# Designing a minibinder against a CpXC domain-containing protein

The binder covered an exposed β-strand of a CpXC domain-containing protein from Erysipelotrichaceae, together with the neighbouring sheet face and part of a helix. Such a strand offers backbone hydrogen bonds to a partner, while the side chains on either side offer nonpolar patches and charges. All structures and binding outcomes described here came from computational prediction, not from measurement.

Target sequence: MKKRMFQMRCPFCGHSFQIMRDTLVIEGMDSHASRRLRNRTYFAHQCSQCRRMYDLVYPLILRCVDRFAIVLNVQCSPNDFGEPVYECSSPRQFYELYGILSDGADWRIVLWLENRLKQNYNCDVIYESFDMENSIYYFYVNDRIMAVKYKKEHNEI

Starting binder, 65 residues: NETIDEYLYFLIAFIKLERSQSKKDRKKVKKILRKFLNEGEKELDKKKKNKKKKKKVFEFKLKIN

Predicted structure:
């Protein structure tokens, strides 16, 4: 775990403040962090002046040792860690990668499904989970939870 | 340029879930959806035993309440 002091500004009222944040998180060392990453509240911050809620963005590295690493706004060498490194540029992308990789899902399949669901329902789609045993992807689509079971077949007839 | 066809088949189901619903309600809804999709898959597999190879995208919906 590595912490840094950041100088920040509220995007709504312009309030300047300093804040301590972890810039390196090792999963398994802090179950509170894992919960907040899963429920998409990790980056949530409330301005002390205008009280508005927004995502506080800063350079962050998450390591799930021997499984994957996710980096937000940080340049990393491919050889910095033993596990595959995934880069993102926003809290939303970070949460999505975390959920997908933690569940053992294929990122490319999830992206393809999200685009198809967005087109079919003309609305935003949020990854919820992947059931590897049953090959079922779950998404939030408006006021619905949607389940998409996939099957890859090699047809030889 | 001979290629062997590969297909991704998708079965879709959904249930209305209020945004304030608990983790327990979410697990219950996912269990219902899983059972429905698994039964749908079995039905599709039976039909494929008697048909020529085709590229298909399969979709169905289950609405509760």
């Amino acid at each position: 775990m590595k912490k840094r002091m950041f100088q920040m500004r509220c995007p709504f009222c312009g309030h300047s403040f300093q804040i301590m944040r972890d810039t390196l998180v090792i999963e398994g060392m802090d179950s509170h962090a894992s919960r907040r990453l899963r429920n998409r509240t990790y980056f949530a911050h409330q301005c002390s002046q205008c009280r508005r809620m927004y995502d506080l963005v800063y350079p962050l590295i998450l390591r799930c040792v021997d499984r994957f690493a996710i980096v937000l706004n940080v340049q990393c060498s491919p050889n910095d860690f033993g596990e595959p490194v995934y880069e993102c540029s926003s809290p939303r992308q970070f949460y999505e990668l975390y959920g997908i990789l933690s569940d053992g899902a294929d990122w490319r399949i999830v992206l393809w499904l999200e685009n198809r669901l967005k087109q079919n329902y003309n609305c935003d789609v949020i990854y919820e989970s992947f059931d590897m045993e049953n090959s079922i992807y779950y998404f939030y689509v408006n006021d619905r939870i949607m389940a998409v079971k996939y099957k890859k077949e090699h047809n030889e007839i | 340029n001979e290629t062997i066809d590969e297909y991704l088949y998708f079965l879709i189901a959904f249930i209305k879930l209020e945004r304030s619903q608990s983790k327990k309600d979410r697990k219950k809804v996912k269990k219902i959806l899983r059972k429905f999709l698994n039964e749908g898959e079995k039905e599709l597999d039976k039909k494929k035993k008697n048909k020529k190879k085709k590229k298909k995208v399969f979709e169905f919906k289950l609405k509760i309440n």

The binder's first strand, residues 5 to 16, ran antiparallel to the target segment from Asp143 to Asn155. Its helix lay across the target's Ile136, Tyr138, Ile145 and Ala147, and a loop led on to a second strand near the target's Tyr121. Each round made replacements in the baseline, the best design up to that point.

## The binder's two strands

Round 1 made Ile4→Glu + Asp5→Gly + Leu11→Phe, and predicted binding stayed about level with the baseline. Position 4 stopped packing on the target's His154, and position 5 lost its backbone hydrogen bond to Asn155. Phe11 kept leucine's backbone bond to the target's Lys149 and also packed against that lysine. Gains and losses may have cancelled, and the starting design remained the baseline.

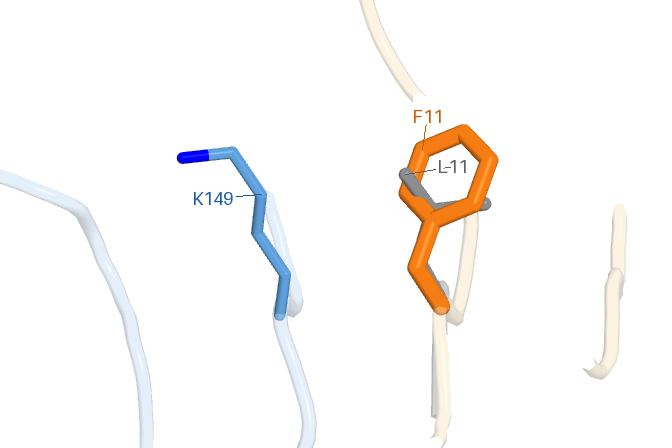
Leu11→Phe beside the target's Lys149, with the old side chain gray, the new one orange and target residues blue. Throughout, dashed lines are the polar contacts of just the one model drawn; the discussion ignores those that don't recur across predictions.

In round 2, the Lys61→Val variant was predicted to associate about as readily as the baseline. This second-strand lysine had only grazed the target's Tyr121, and valine made no lasting contact. The salt bridge from binder Lys48 to target Glu153 also disappeared, at no evident cost. Valine was not kept.

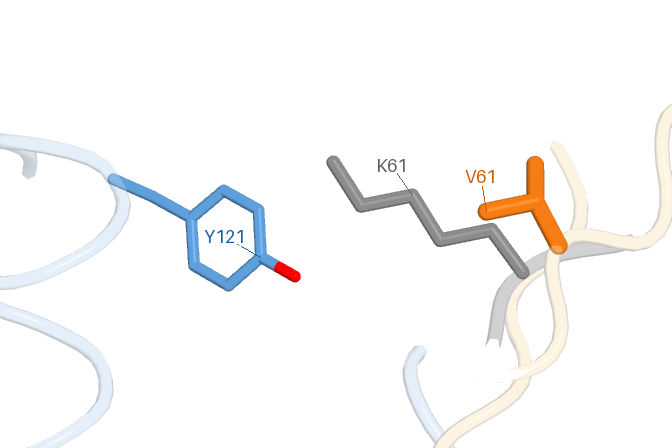
Lys61→Val near the target's Tyr121.

Round 3 checked Lys61→Met in silico, and it looked like a draw. Methionine, long like lysine but uncharged, found no steady partner either and was set aside.

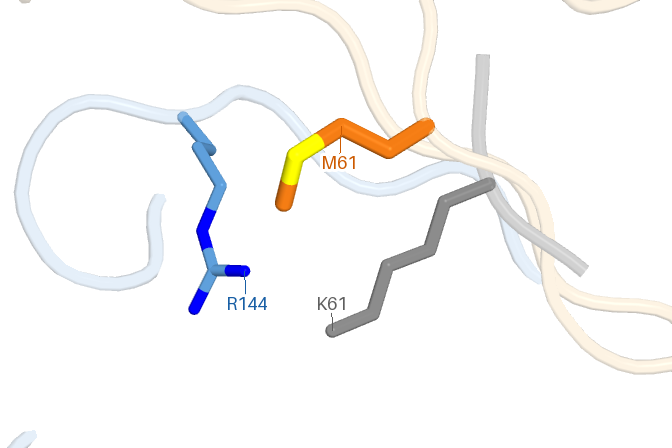
Lys61→Met with the target's Arg144, the old binder laid onto the new pose.

## The first strand and the helix

Introduced in round 4, Tyr7→Phe + Tyr9→Arg + Lys30→Ala severely impaired predicted binding. No reliable pose emerged, and the set was dropped. Binder Tyr7 and Tyr9 had made backbone bonds to the target's Glu153 and Lys151. Lys30, in the binder's helix, had formed a salt bridge with Glu128 and hydrogen bonds to Ser129 and Tyr138, while packing on Tyr138 and Ile145. Alanine cannot reach so far, but its share of the damage was unknown.

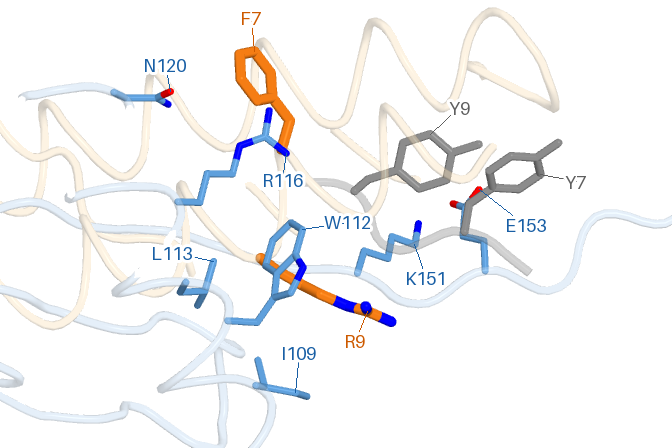
Tyr7→Phe + Tyr9→Arg laid onto the earlier pose, with target residues including Trp112, Lys151 and Glu153.

Round 5's Leu11→Asp + Lys30→His + Lys53→Gln variant seemed, in the model, to bind far more weakly than the baseline. It had no dependable pose and was discarded. Aspartate is a poor strand former, histidine is shorter than lysine and mostly neutral, and the loop residue Lys53 had only brushed the target's Ile157. Any of these replacements could have contributed.

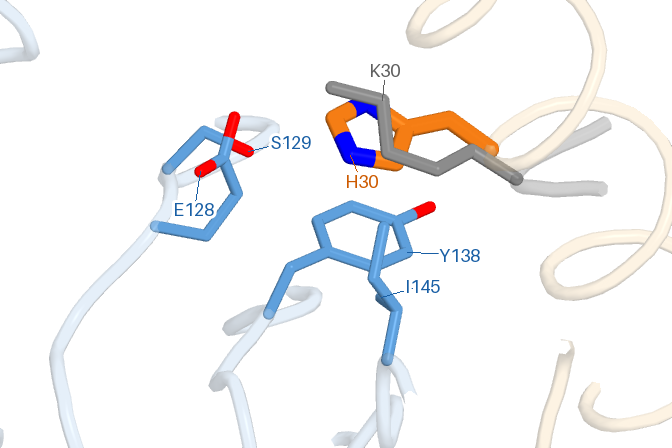
Lys30→His among the target's Glu128, Ser129, Tyr138 and Ile145.

Round 6 took Tyr9→Arg alone, and predicted binding deteriorated. Tyrosine had bonded to the backbone of the target's Lys151 and packed on Glu153. Arginine held no steady contact, and the binder adopted a different pose. The ring probably helped seat the strand, so tyrosine stayed.

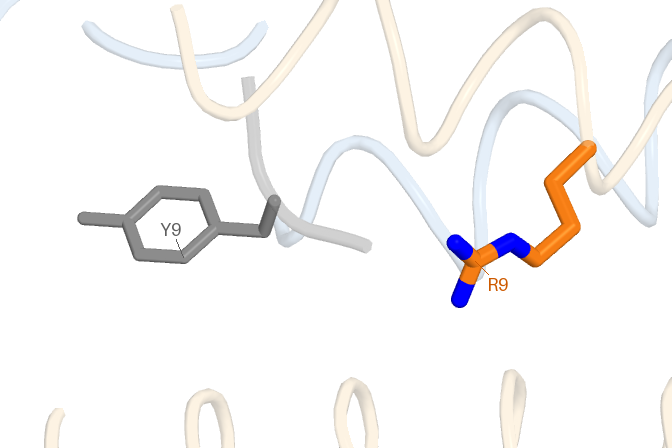
Tyr9→Arg, with the old binder laid onto the new pose and no target residue near enough to draw.

In round 7, Asp5→His + Tyr9→Glu + Leu33→Phe gave a variant predicted to associate far less readily than the baseline. It could not be placed with confidence and was rejected. Binder Leu33 had fitted against the target's Tyr138, Ile145 and Ala147, where phenylalanine may have been too bulky. However, the Tyr9 ring was gone again, and position 5 had also changed at its backbone pairing with the target's Asn155.

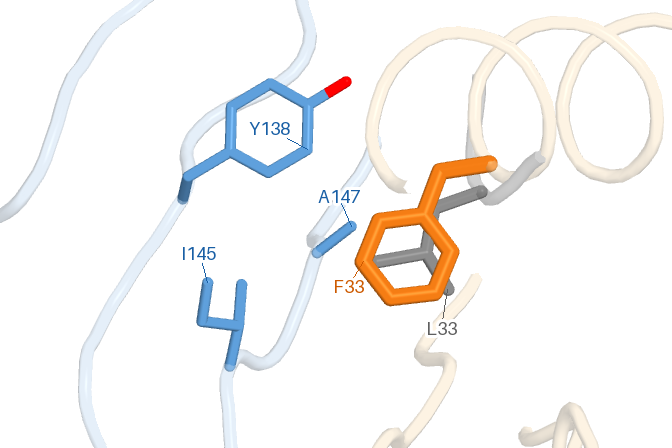
Leu33→Phe against the target's Tyr138, Ile145 and Ala147.

Round 8 modelled Glu6→Val + Ala13→Leu + Leu37→Val, which looked like a downgrade and was not retained. The pose was uncertain. Valine at position 6 could not repeat glutamate's salt bridge to the target's Lys152, and leucine added bulk where Ala13 paired with the target's Ala147. Val37 shortened a side chain that had rested on the target's Ile136, Ala147 and Lys149. These effects could not be separated.

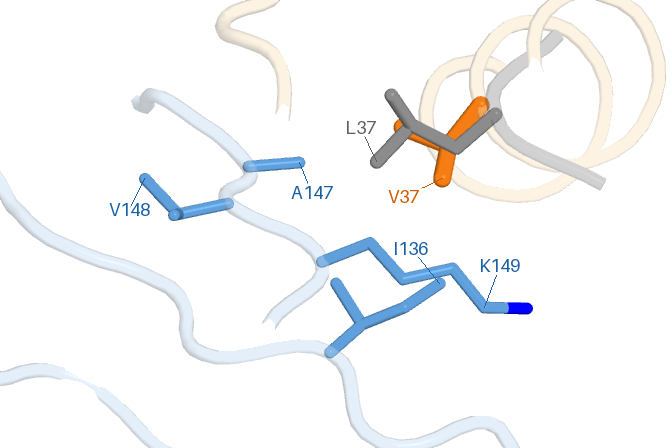
Leu37→Val beside the target's Ile136, Ala147, Val148 and Lys149.

## The second strand and the loop before it

Swapped into the baseline in round 9, Lys61→Arg left predicted binding essentially unaltered and was not adopted. Arginine made no steady contact, although binder Lys16 gained a salt bridge to the target's Asp143. With valine, methionine and arginine all tolerated, position 61 appeared to contribute little.

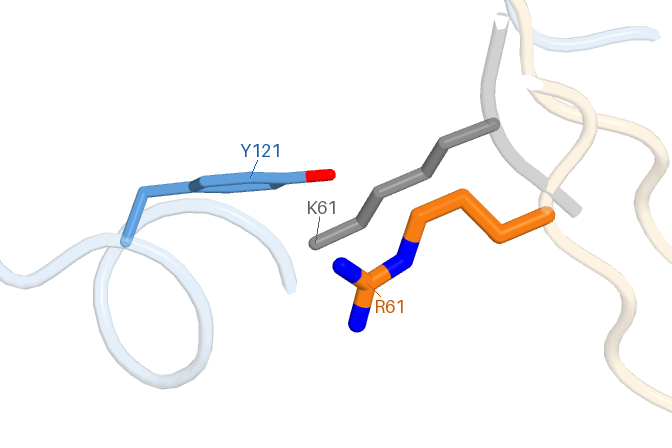
Lys61→Arg near the target's Tyr121, the old binder laid onto the new pose.

In round 10, the Lys53→Leu variant appeared by prediction to bind much more weakly than the baseline. No trustworthy pose was found, and lysine stayed. Its faint contact with the target's Ile157 did not explain so large a loss. The loop may need a charged residue here, which would also fit round 5.

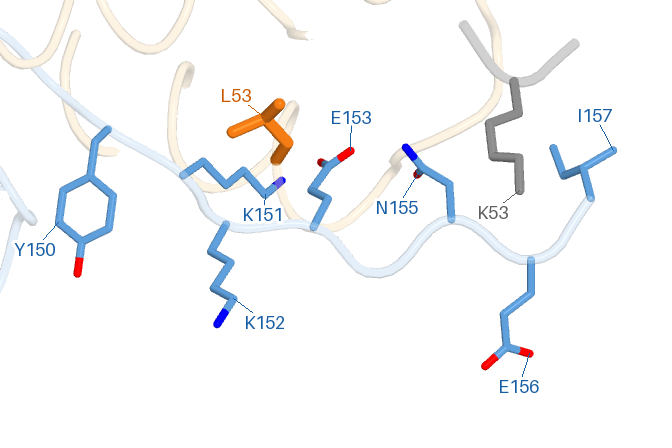
Lys53→Leu laid onto the earlier pose, beside target residues including Glu153, Asn155 and Ile157.

Round 11 made Lys48→Pro, and predicted binding improved. The salt bridge to the target's Glu153 was lost and proline made no steady contact, so the contacts did not explain the gain. Proline restricts the backbone and may have favored a useful loop shape. This variant became the baseline.

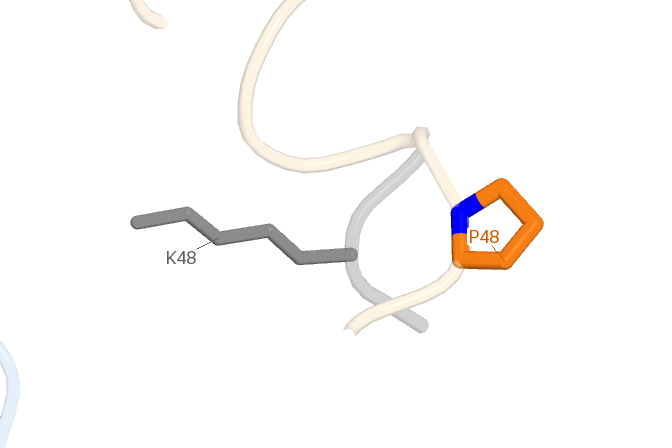
Lys48→Pro, with the old binder laid onto the new pose and no target residue within drawing range.

## The N-terminal end and the first strand

In round 12, the Ile4→Glu variant was predicted to associate more readily than the baseline, and it was carried forward. Isoleucine had packed on the target's His154, whereas glutamate lay against Trp112 and formed a salt bridge with Arg116 on the target helix. Binder Asp5 and Tyr7 lost their backbone bonds to the target's Asn155 and Glu153. The new charge pair may have outweighed those losses, although the same glutamate had found no partner in the round 1 combination.

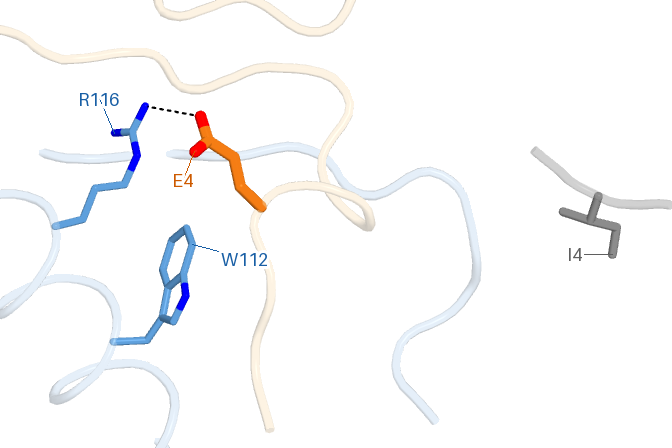
Ile4→Glu with the target's Trp112 and Arg116, the old binder laid onto the new pose.

Round 13 examined Leu8→Ile in silico, and it looked like a step down. In this baseline, leucine bonded to the backbone of the target's Lys151 and packed on Lys151, Lys152 and Glu153. Isoleucine packed only on Tyr150, although the backbone bonds at binder positions 5 and 7 returned. Branching close to the backbone may have suited this site less well, and leucine was retained.

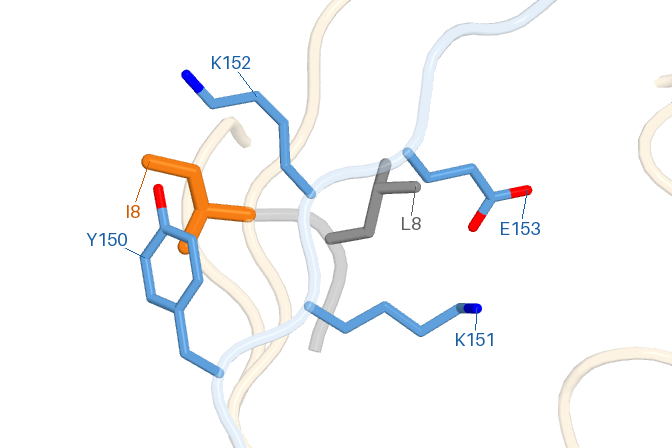
Leu8→Ile along the target's Tyr150, Lys151, Lys152 and Glu153.

In round 14, Leu8→Met + Leu11→Met + Glu18→Leu sharply reduced predicted binding. The variant lacked a credible pose and was dropped. Removing binder Glu18 should have eased repulsion from the target's nearby Asp143, but both leucines, paired with the target's Lys151 and Lys149, became more flexible methionines at the same time. No single cause could be assigned.

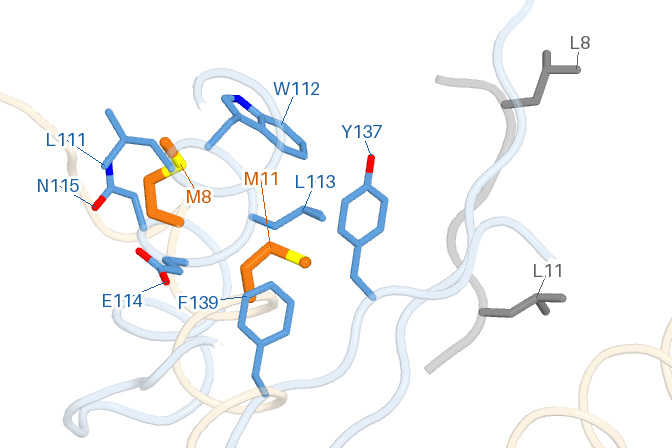
Leu8→Met + Leu11→Met laid onto the earlier pose, with target residues including Trp112, Leu113 and Tyr137.

Round 15's Thr3→Asp + Asp5→Gly + Leu11→Tyr variant seemed, by computation, to bind more strongly than the baseline, and it took over that role. Position 3 traded a glancing contact with the target's Trp112 for one with Asn155. Gly5 and Tyr7 restored the backbone bonds to the target's Asn155 and Glu153, while Tyr11 kept the bond to Lys149. Longer strand pairing plausibly helped, but the credit belonged to the set as a whole.

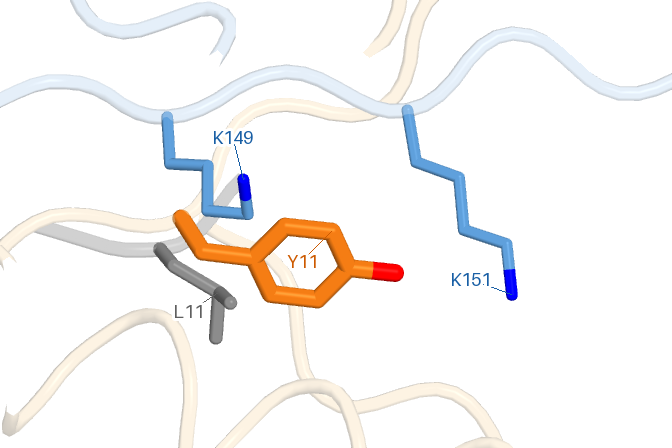
Leu11→Tyr beside the target's Lys149 and Lys151.

## Nonpolar contacts on either face of the sheet

Round 16 made Leu37→Val alone, and predicted binding deteriorated greatly. Leucine had packed on the target's Ala147 and Lys149, whereas valine touched Ile136 and Lys149. Farther away, binder Asp45 lost its salt bridge to Lys151, and binder Phe60 left Trp112 and Arg116. A shorter side chain, less suited to a helix, probably disturbed how the binder sat, a reading consistent with round 8. Leucine stayed.

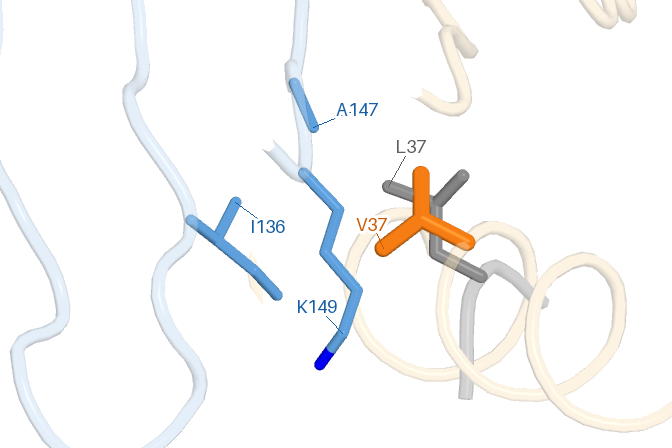
Leu37→Val against the target's Ile136, Ala147 and Lys149.

In round 17, the Phe10→Leu variant was predicted to associate much less readily than the baseline and was rejected. Phenylalanine had reached into a pocket formed by the target's Ile109, Trp112, Leu113, Val148 and Tyr150. Leucine touched only Trp112, and binder Phe60 lost its packing on Arg116 and Leu117. The smaller side chain evidently left the pocket underfilled.

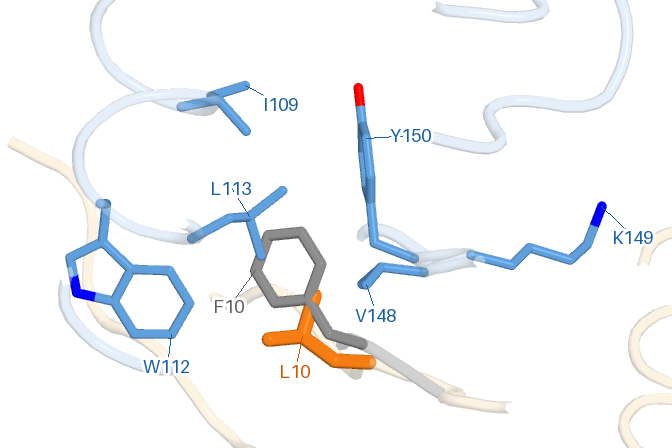
Phe10→Leu among the target's Ile109, Trp112, Leu113, Val148, Lys149 and Tyr150.

## What the target wanted from a binder

The best design came from round 15 and carried Thr3→Asp + Ile4→Glu + Asp5→Gly + Leu11→Tyr + Lys48→Pro. Its interface was modelled with confidence, and its predicted binding was far better than at the start.

Final binder: NEDEGEYLYFYIAFIKLERSQSKKDRKKVKKILRKFLNEGEKELDKKPKNKKKKKKVFEFKLKIN

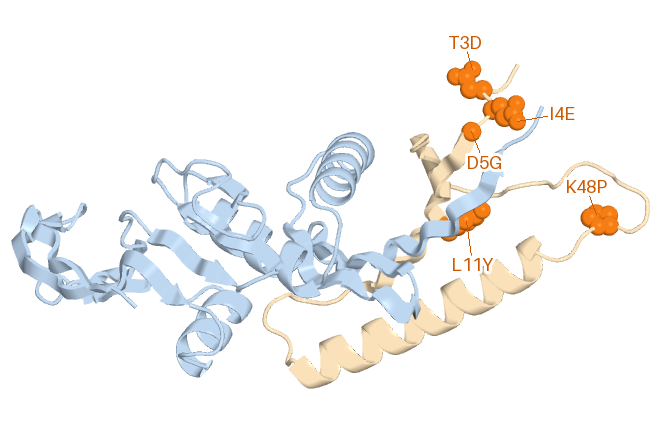
The final complex, with the target pale blue, the binder pale orange and side chains that differ from the start as orange spheres.

The predictions favored a long binder strand paired with the target from Asp143 to Asn155. Single replacements supported leucine at binder position 8, tyrosine at 9, a large aromatic ring at 10 for the pocket beside the target's Trp112, and leucine at 37 over the target's Ala147 and Lys149. They also favored proline at 48 and glutamate at 4, although Glu4 held no steady contact in the final model. Asp3, Gly5 and Tyr11 were supported only as a group.

In the final model, binder Arg26 and Lys30 paired with the target's Glu128, and binder Glu41 and Asp45 with its Lys149 and Lys151. Binder Leu33 covered the target's Ile145 and Ala147, and binder Phe60 packed on the target helix. None of these binder residues was replaced on its own.

Position 61 tolerated varied side chains. The predictions argued against shrinking Phe10 or Leu37, and against isoleucine at 8, arginine at 9 or leucine at 53.